The target was 2-aminomuconate deaminase.

Target sequence: MTSSNLQRELINPAGSEILYDNYHFSQGVKVGSSIWVSGQVGLNNNFQPADGIVAQTRIAFQSIESILKEAGATMADIVELTSFHIDLHGEIEAFSAVKDEYVARNYPAWTAVGVTQLAVPGLLVEIRAVAVLGSGKE

Starting nanobody, numbered sequentially along the chain: EVQLVESGGGLVQPGRSLTLSCAASGFTVSDYFMGWYRQAPGKQRELVAAILKSSTYYADSVKGRFTISRDNAKNSIYLQMNSLRPEDTALYYCARLDLFDKDLGFVWGQGTQVTVSS

This is the structural model for those sequences.
Amino acid sequence: MTSSNLQRELINPAGSEILYDNYHFSQGVKVGSSIWVSGQVGLNNNFQPADGIVAQTRIAFQSIESILKEAGATMADIVELTSFHIDLHGEIEAFSAVKDEYVARNYPAWTAVGVTQLAVPGLLVEIRAVAVLGSGKE
Amino acid sequence: EVQLVESGGGLVQPGRSLTLSCAASGFTVSDYFMGWYRQAPGKQRELVAAILKSSTYYADSVKGRFTISRDNAKNSIYLQMNSLRPEDTALYYCARLDLFDKDLGFVWGQGTQVTVSS
Repeated sequence: MTSSNLQRELINPAGSEILYDNYHFSQGVKVGSSIWVSGQVGLNNNFQPADGIVAQTRIAFQSIESILKEAGATMADIVELTSFHIDLHGEIEAFSAVKDEYVARNYPAWTAVGVTQLAVPGLLVEIRAVAVLGSGKE
Repeated sequence: EVQLVESGGGLVQPGRSLTLSCAASGFTVSDYFMGWYRQAPGKQRELVAAILKSSTYYADSVKGRFTISRDNAKNSIYLQMNSLRPEDTALYYCARLDLFDKDLGFVWGQGTQVTVSS
């Protein structure tokens, strides 16, 4: 294995440059076949929280899907999800229904925890993912 | 007291230019993520352009035609709008975005109307 196969590849879809340049993190990082997706949240295209847990969860999963696609992976390649919830017990049923739309079978490891705050007031959920290229086949 | 005051809107013909200004008081614009939003009748408010330090963002619909800038001495941001089209007709708002900031929430101006029609 050459050193170039172990160099990290930074995944920053078009339009995310202001976050990388100013807040110093990547949307995703790929090393070999492993992909770490930074926590995704329910901010719409206007940098405002979408209205309600369903809309926010859908945006977060769509963002994960976009980042994985840019890394050459699919949602089926997710091996681990971590979700952070402002109101875990009150919203977990609605969250899970949306999660089933994006993660339909061959389910990854999953940790869900309640938290007191997320980065932007009005955010209800944040979802972090780890994927391994090709792990979702068969 | 934190305030944002927009000016520079008006009625213009397609293809013409306008410059919008946003004067801020109660905080230093260079310390914050600042943006221009617009809202056309019957539509949701949308982000048009944003600036943080030297980084800028533009919506696809205005890229290449609009330019956001900041003048720290005047504590102001601007939106230069070139090659205006009827679909640019909207109420334009200046905003201080509050990402990862302790101030908790957006600050909005009252808006300035831009109408592009022949």

All structures and changes in binding were predicted computationally, and none was confirmed by measurement.

Round 1 tested Y57R+L99T+F106Q against the target, and the prediction was unfavorable. In the starting binder, L99 of CDR3 lay against target V120 and made a backbone hydrogen bond to target Y23. Binder F106 rested on target F47 and Q48, while Y57 of CDR2 only grazed target G15. The variant could not be placed reliably, so its contacts were unknown. Making two hydrophobic contact residues more polar may have weakened packing, but no single substitution could be blamed. The starting sequence remained the working design.

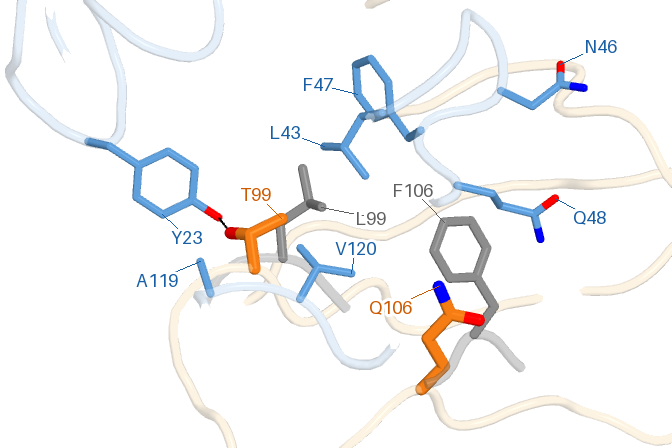
L99T and F106Q near target Y23, F47, Q48 and V120, with old side chains gray, new ones orange and target residues blue. The close-ups each come from a single predicted structure, whose polar contacts are dashed; the text follows the consensus of the predictions, so the two can differ.

In round 2, F33S+F100I+F106S, placed in the working design, seemed highly unfavorable to predicted binding. Three aromatic rings left the binder together: F33 had met target I18 and F47, F100 had met target Y23 and A119, and F106 had met target F47 and Q48. No dependable complex emerged. Serine offers little nonpolar surface and isoleucine lacks a flat face, so lost hydrophobic packing was a plausible cause.

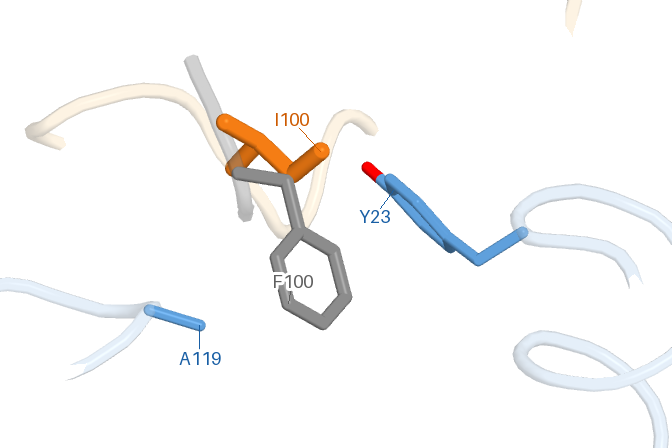
F100I beside target Y23 and A119.

Round 3 introduced G105N, which made the predicted interaction much stronger relative to the working design. Binder G105 had brushed target P121, whereas the asparagine had no consistent partner on the target. The surrounding CDR3 contacts changed, however. Binder L99 left target Y23 and V120 for F47, binder L104 reached target P49, and binder F106 lost target F47. Asparagine allows fewer backbone conformations than glycine, so it may have helped by favoring a different loop shape. G105N was carried forward.

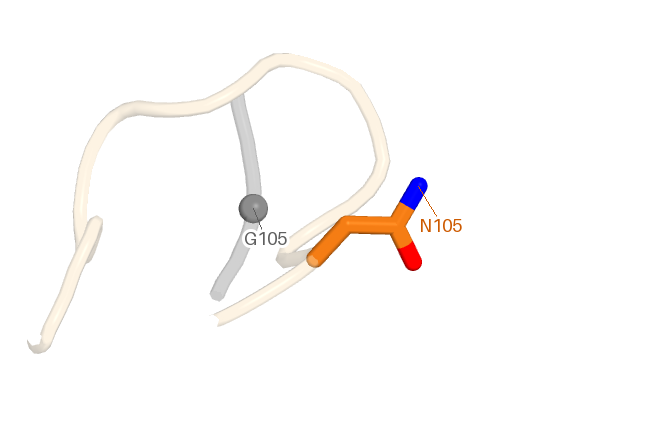
G105N in the binder, with no target residue near enough to be drawn.

If L52W+L104K was made, as in round 4, the binder was expected to bind far worse. Binder L52 had fitted against I18, N22 and Y23 in a helical stretch of the target, but tryptophan kept only N22. Lysine at binder position 104 lost the contact with target P49. Binder S55 also lost its packing with target I18 and its hydrogen bond to N22, and new contacts from binder L99 and F106 did not compensate. The bulky indole may have pushed CDR2 off the helix, although its effect was not separated from that of the lysine.

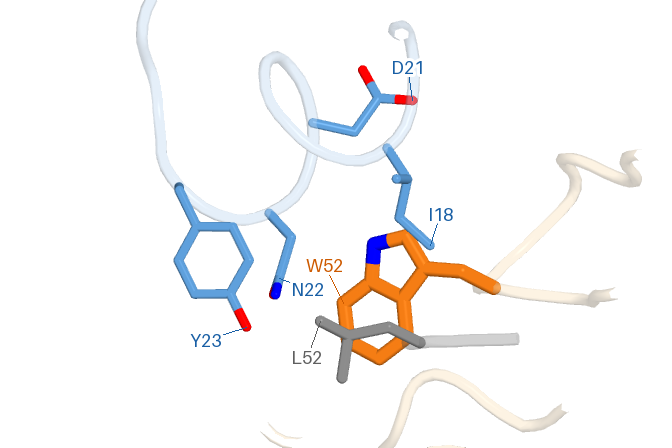
L52W beside target I18, D21, N22 and Y23.

Round 5 set S55G+F106Y against the target, with a strongly unfavorable prediction. Binder S55 had touched target I18 and formed hydrogen bonds with D21 and N22, while binder F106 lay on target Q48. The substitutions removed a hydroxyl from CDR2 and added one to CDR3. With no trustworthy model of the complex, this round alone could not show which mattered.

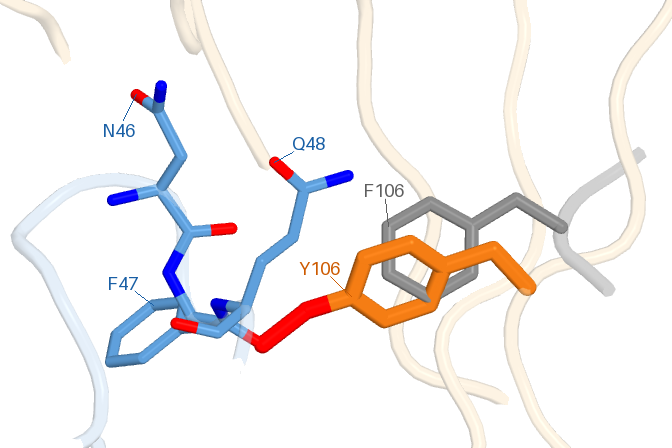
F106Y beside target N46, F47 and Q48.

In round 6, S55G alone appeared highly unfavorable to computed binding. Again no clear binding mode emerged, so losing the serine was sufficient for a large penalty, and the effect of F106Y remained unresolved. Glycine has no side chain to offer target I18, D21 or N22, and its flexibility may also have loosened CDR2.

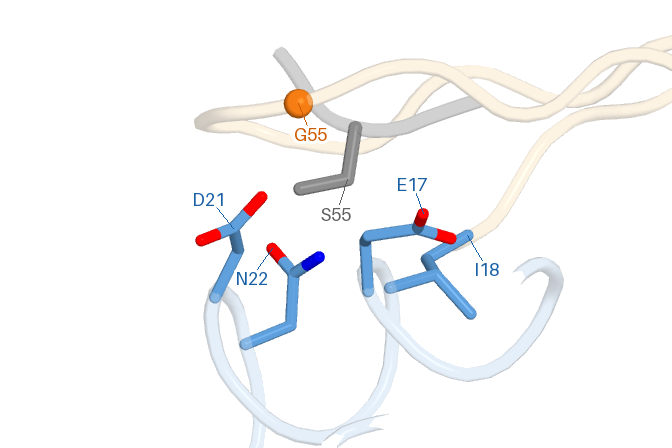
S55G beside target E17, I18, D21 and N22.

Relative to the working design, L104W in round 7 made the modelled interaction much weaker. The leucine had rested on target P49, whereas tryptophan lay against target V120 and P121. Binder L99 gained target Y23, but binder F100 lost target A119. The large ring thus found hydrophobic partners, perhaps at the cost of disturbing the rest of CDR3.

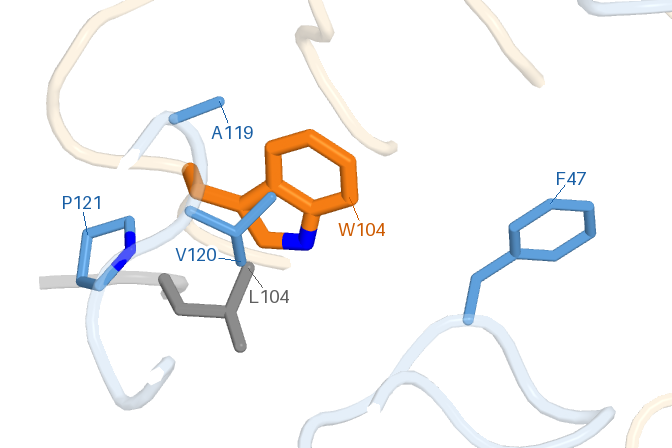
L104W near target F47, A119, V120 and P121, with the old binder laid onto the new pose.

With A50S+Y57V+L99V made in round 8, the binder was predicted to bind far worse. In the working design, binder A50 had skimmed target I18, binder Y57 had met target G15 and F47, and binder L99 also leaned on F47. The variant had no reliable placement. The shorter, branched valines may have failed to reach across target F47, but the three substitutions were not tested separately.

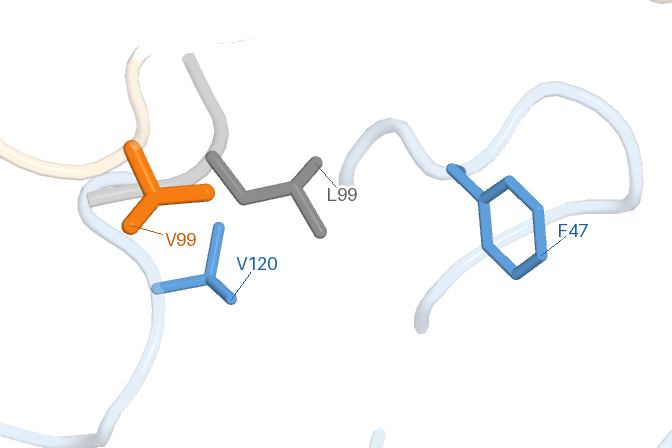
L99V near target F47 and V120, with the variant laid onto the earlier design's pose.

Round 9 tested S55N against the target, and the computed effect was strongly unfavorable. Like serine, the asparagine touched target I18 and formed hydrogen bonds with D21 and N22. It even added packing against D21, while binder Y57 lost target G15. These contacts did not readily explain so large a penalty. Together with S55G, the result suggested that the site suited a side chain both polar and very small.

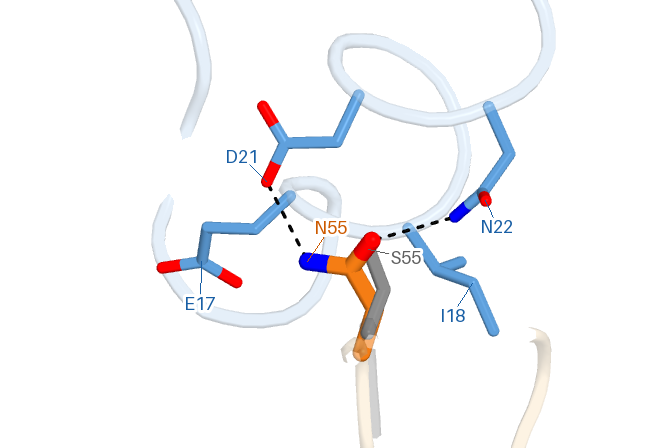
S55N beside target E17, I18, D21 and N22.

In round 10, L52T+F106M seemed very unfavorable to predicted binding when placed in the working design. No contacts could be assigned with confidence. Threonine is shorter and more polar than the leucine that had spanned target I18, N22 and Y23, and methionine replaced a rigid ring on target Q48 with a flexible chain. Either change could have loosened the fit.

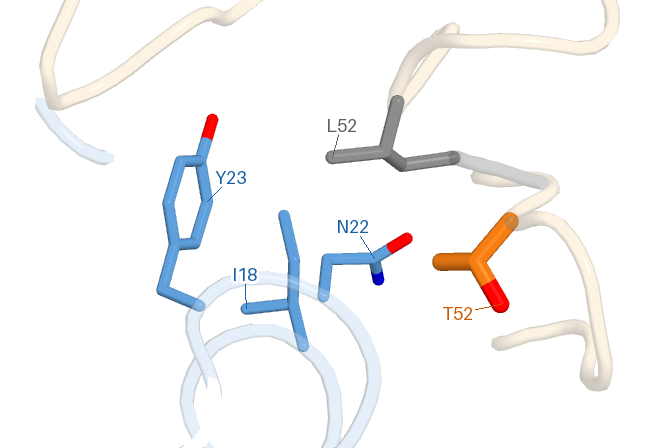
L52T beside target I18, N22 and Y23.

Round 11 introduced K53G+S54K+L97I, which made the predicted interaction stronger than that of the working design. Binder position 53 went from packing against target N22 to grazing it, and binder position 97 likewise eased away from target F47. Neither residue at binder position 54 held a steady contact. Binder S55 gained packing with target E17 but lost its hydrogen bond to N22. The contacts gave no clear explanation, though glycine may have let CDR2 settle with less strain. All three substitutions joined G105N in the working design.

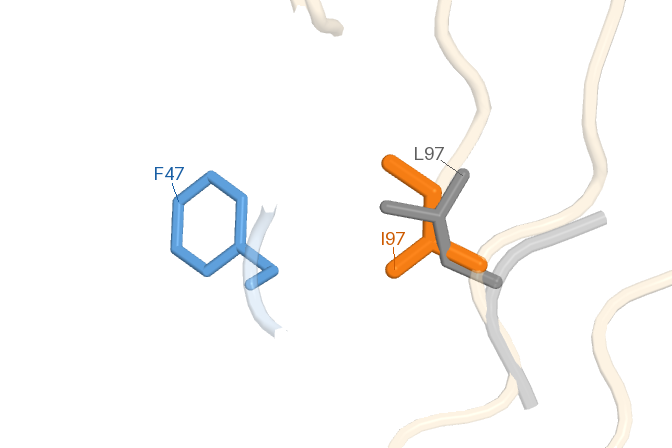
L97I beside target F47.

If G53Y was then made, as in round 12, the binder was expected to bind much worse. Tyrosine, like glycine, made only glancing contact with target N22. Binder S55 regained its hydrogen bond to N22 and lost target E17, reversing the shift of the previous round. The ring added no substantial contact and may have prevented a loop conformation open to glycine.

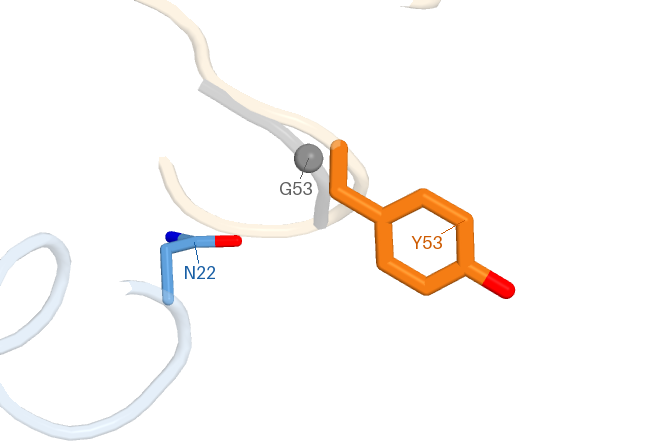
G53Y beside target N22.

Round 13 set Y57D+L104G against the target, and the prediction was favorable. Aspartate kept the tyrosine's contact with target G15, glycine gave up the leucine's contact with target P49, and binder I97 now packed against target F47. Removing bulk at position 104 may have let CDR3 sit better, which would agree with the penalty for tryptophan there, but neither substitution was isolated. Both were carried forward.

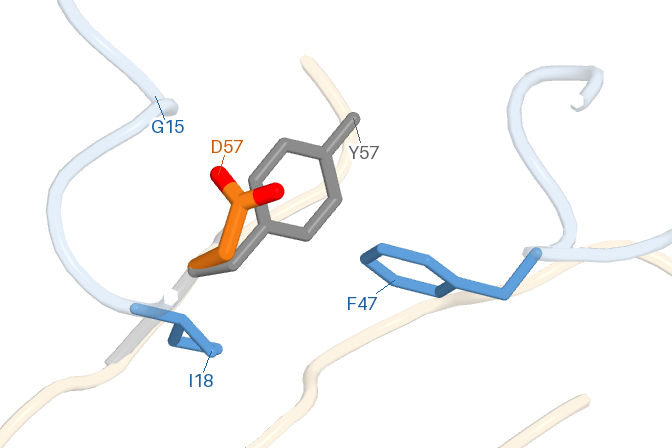
Y57D near target G15, I18 and F47.

In round 14, I51Y appeared highly unfavorable to modelled binding. Binder I51 had scarcely reached target I18, and tyrosine made no steady contact, yet the whole binder shifted. Binder L52 left target I18 for G15 and F47, and its backbone hydrogen bond to target N22 gave way to one from binder D31. Binder R45 also lost its backbone hydrogen bond to target N46. This isoleucine usually points into the nanobody fold, so a larger residue may have distorted the base of CDR2.

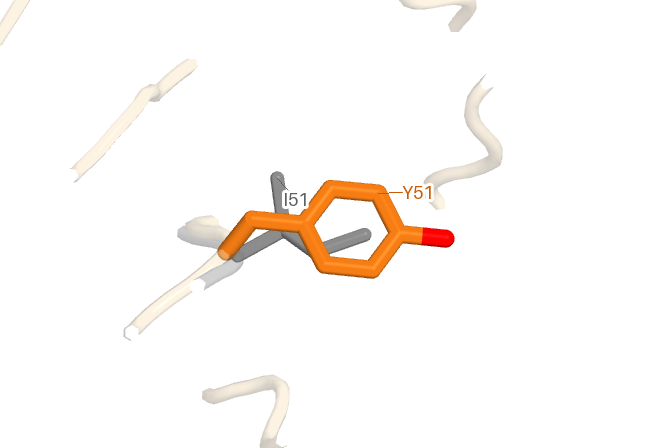
I51Y with the old binder laid onto the new pose and no target residue near enough to be drawn.

Relative to the working design, G53K+F100L in round 15 made the predicted interaction weaker. The restored lysine again lay against target N22. Binder F100 had covered target A119 and V120, whereas leucine only brushed A119 and P121. Loss of the ring's packing, loss of glycine's flexibility, or both could have outweighed the recovered contact.

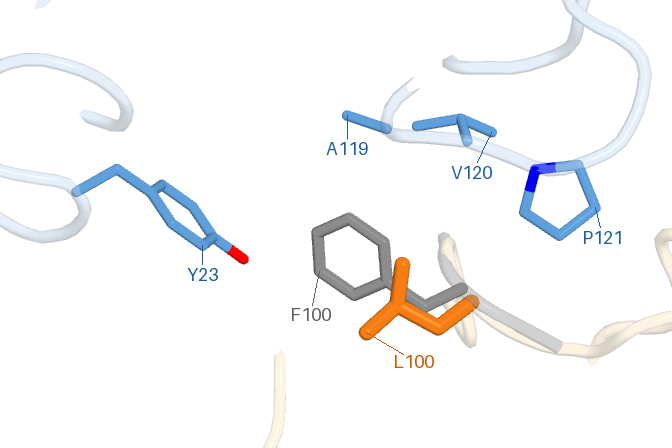
F100L near target Y23, A119, V120 and P121.

With D57N made in round 16, the binder was predicted to bind about equally well. Aspartate had packed against target G15, while asparagine formed a hydrogen bond to its backbone. The negative charge therefore seemed dispensable, and the new bond brought no evident gain. D57 was retained.

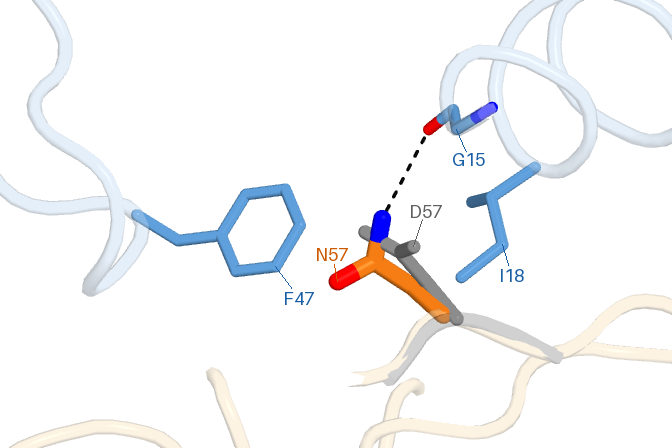
D57N near target G15, I18 and F47.

The best design overall came from round 13. It carried K53G+S54K+Y57D+L97I+L104G+G105N, had a confidently modelled interface, and was predicted to bind far better than the starting nanobody.

Final sequence: EVQLVESGGGLVQPGRSLTLSCAASGFTVSDYFMGWYRQAPGKQRELVAAILGKSTDYADSVKGRFTISRDNAKNSIYLQMNSLRPEDTALYYCARIDLFDKDGNFVWGQGTQVTVSS

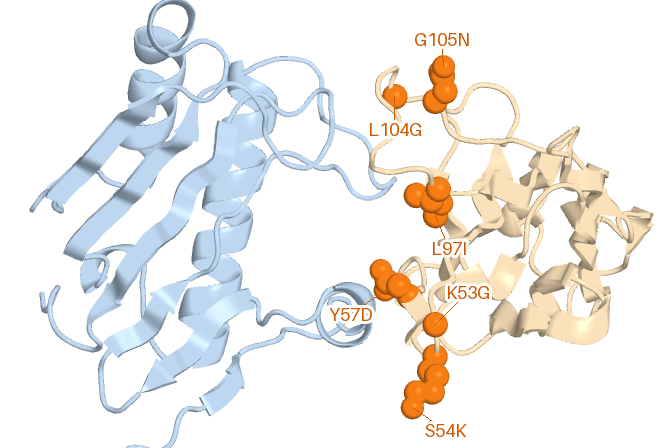
The final complex, with the target pale blue, the binder pale orange and side chains that differ from the start shown as orange spheres.

The predictions favored a binder that gathered hydrophobic side chains around target F47, supplied here by F33, L47, I97 and L99. Binder F100 covered target A119 and V120, binder F106 met target Q48, and framework residues Y37, R45 and L47 formed hydrogen bonds with target N46. Against the target helix, the favored arrangement was a medium-sized hydrophobic residue at binder position 52 and serine at 55. The serine was supported by single substitutions, whereas support for F33, L52, L99, F100 and F106 came from contacts and combined changes, and the framework contacts were never varied.

Around these anchors, the predictions favored asparagine over glycine at binder position 105 and, within combinations, glycine at 53 and 104, with either aspartate or asparagine at 57. They argued against large aromatic residues at binder positions 51, 53, 104 and possibly 52, and against stripping several hydrophobic contacts at once. An added contact or hydrogen bond was no guarantee of better predicted binding, which seemed to depend on how each loop fitted as a whole.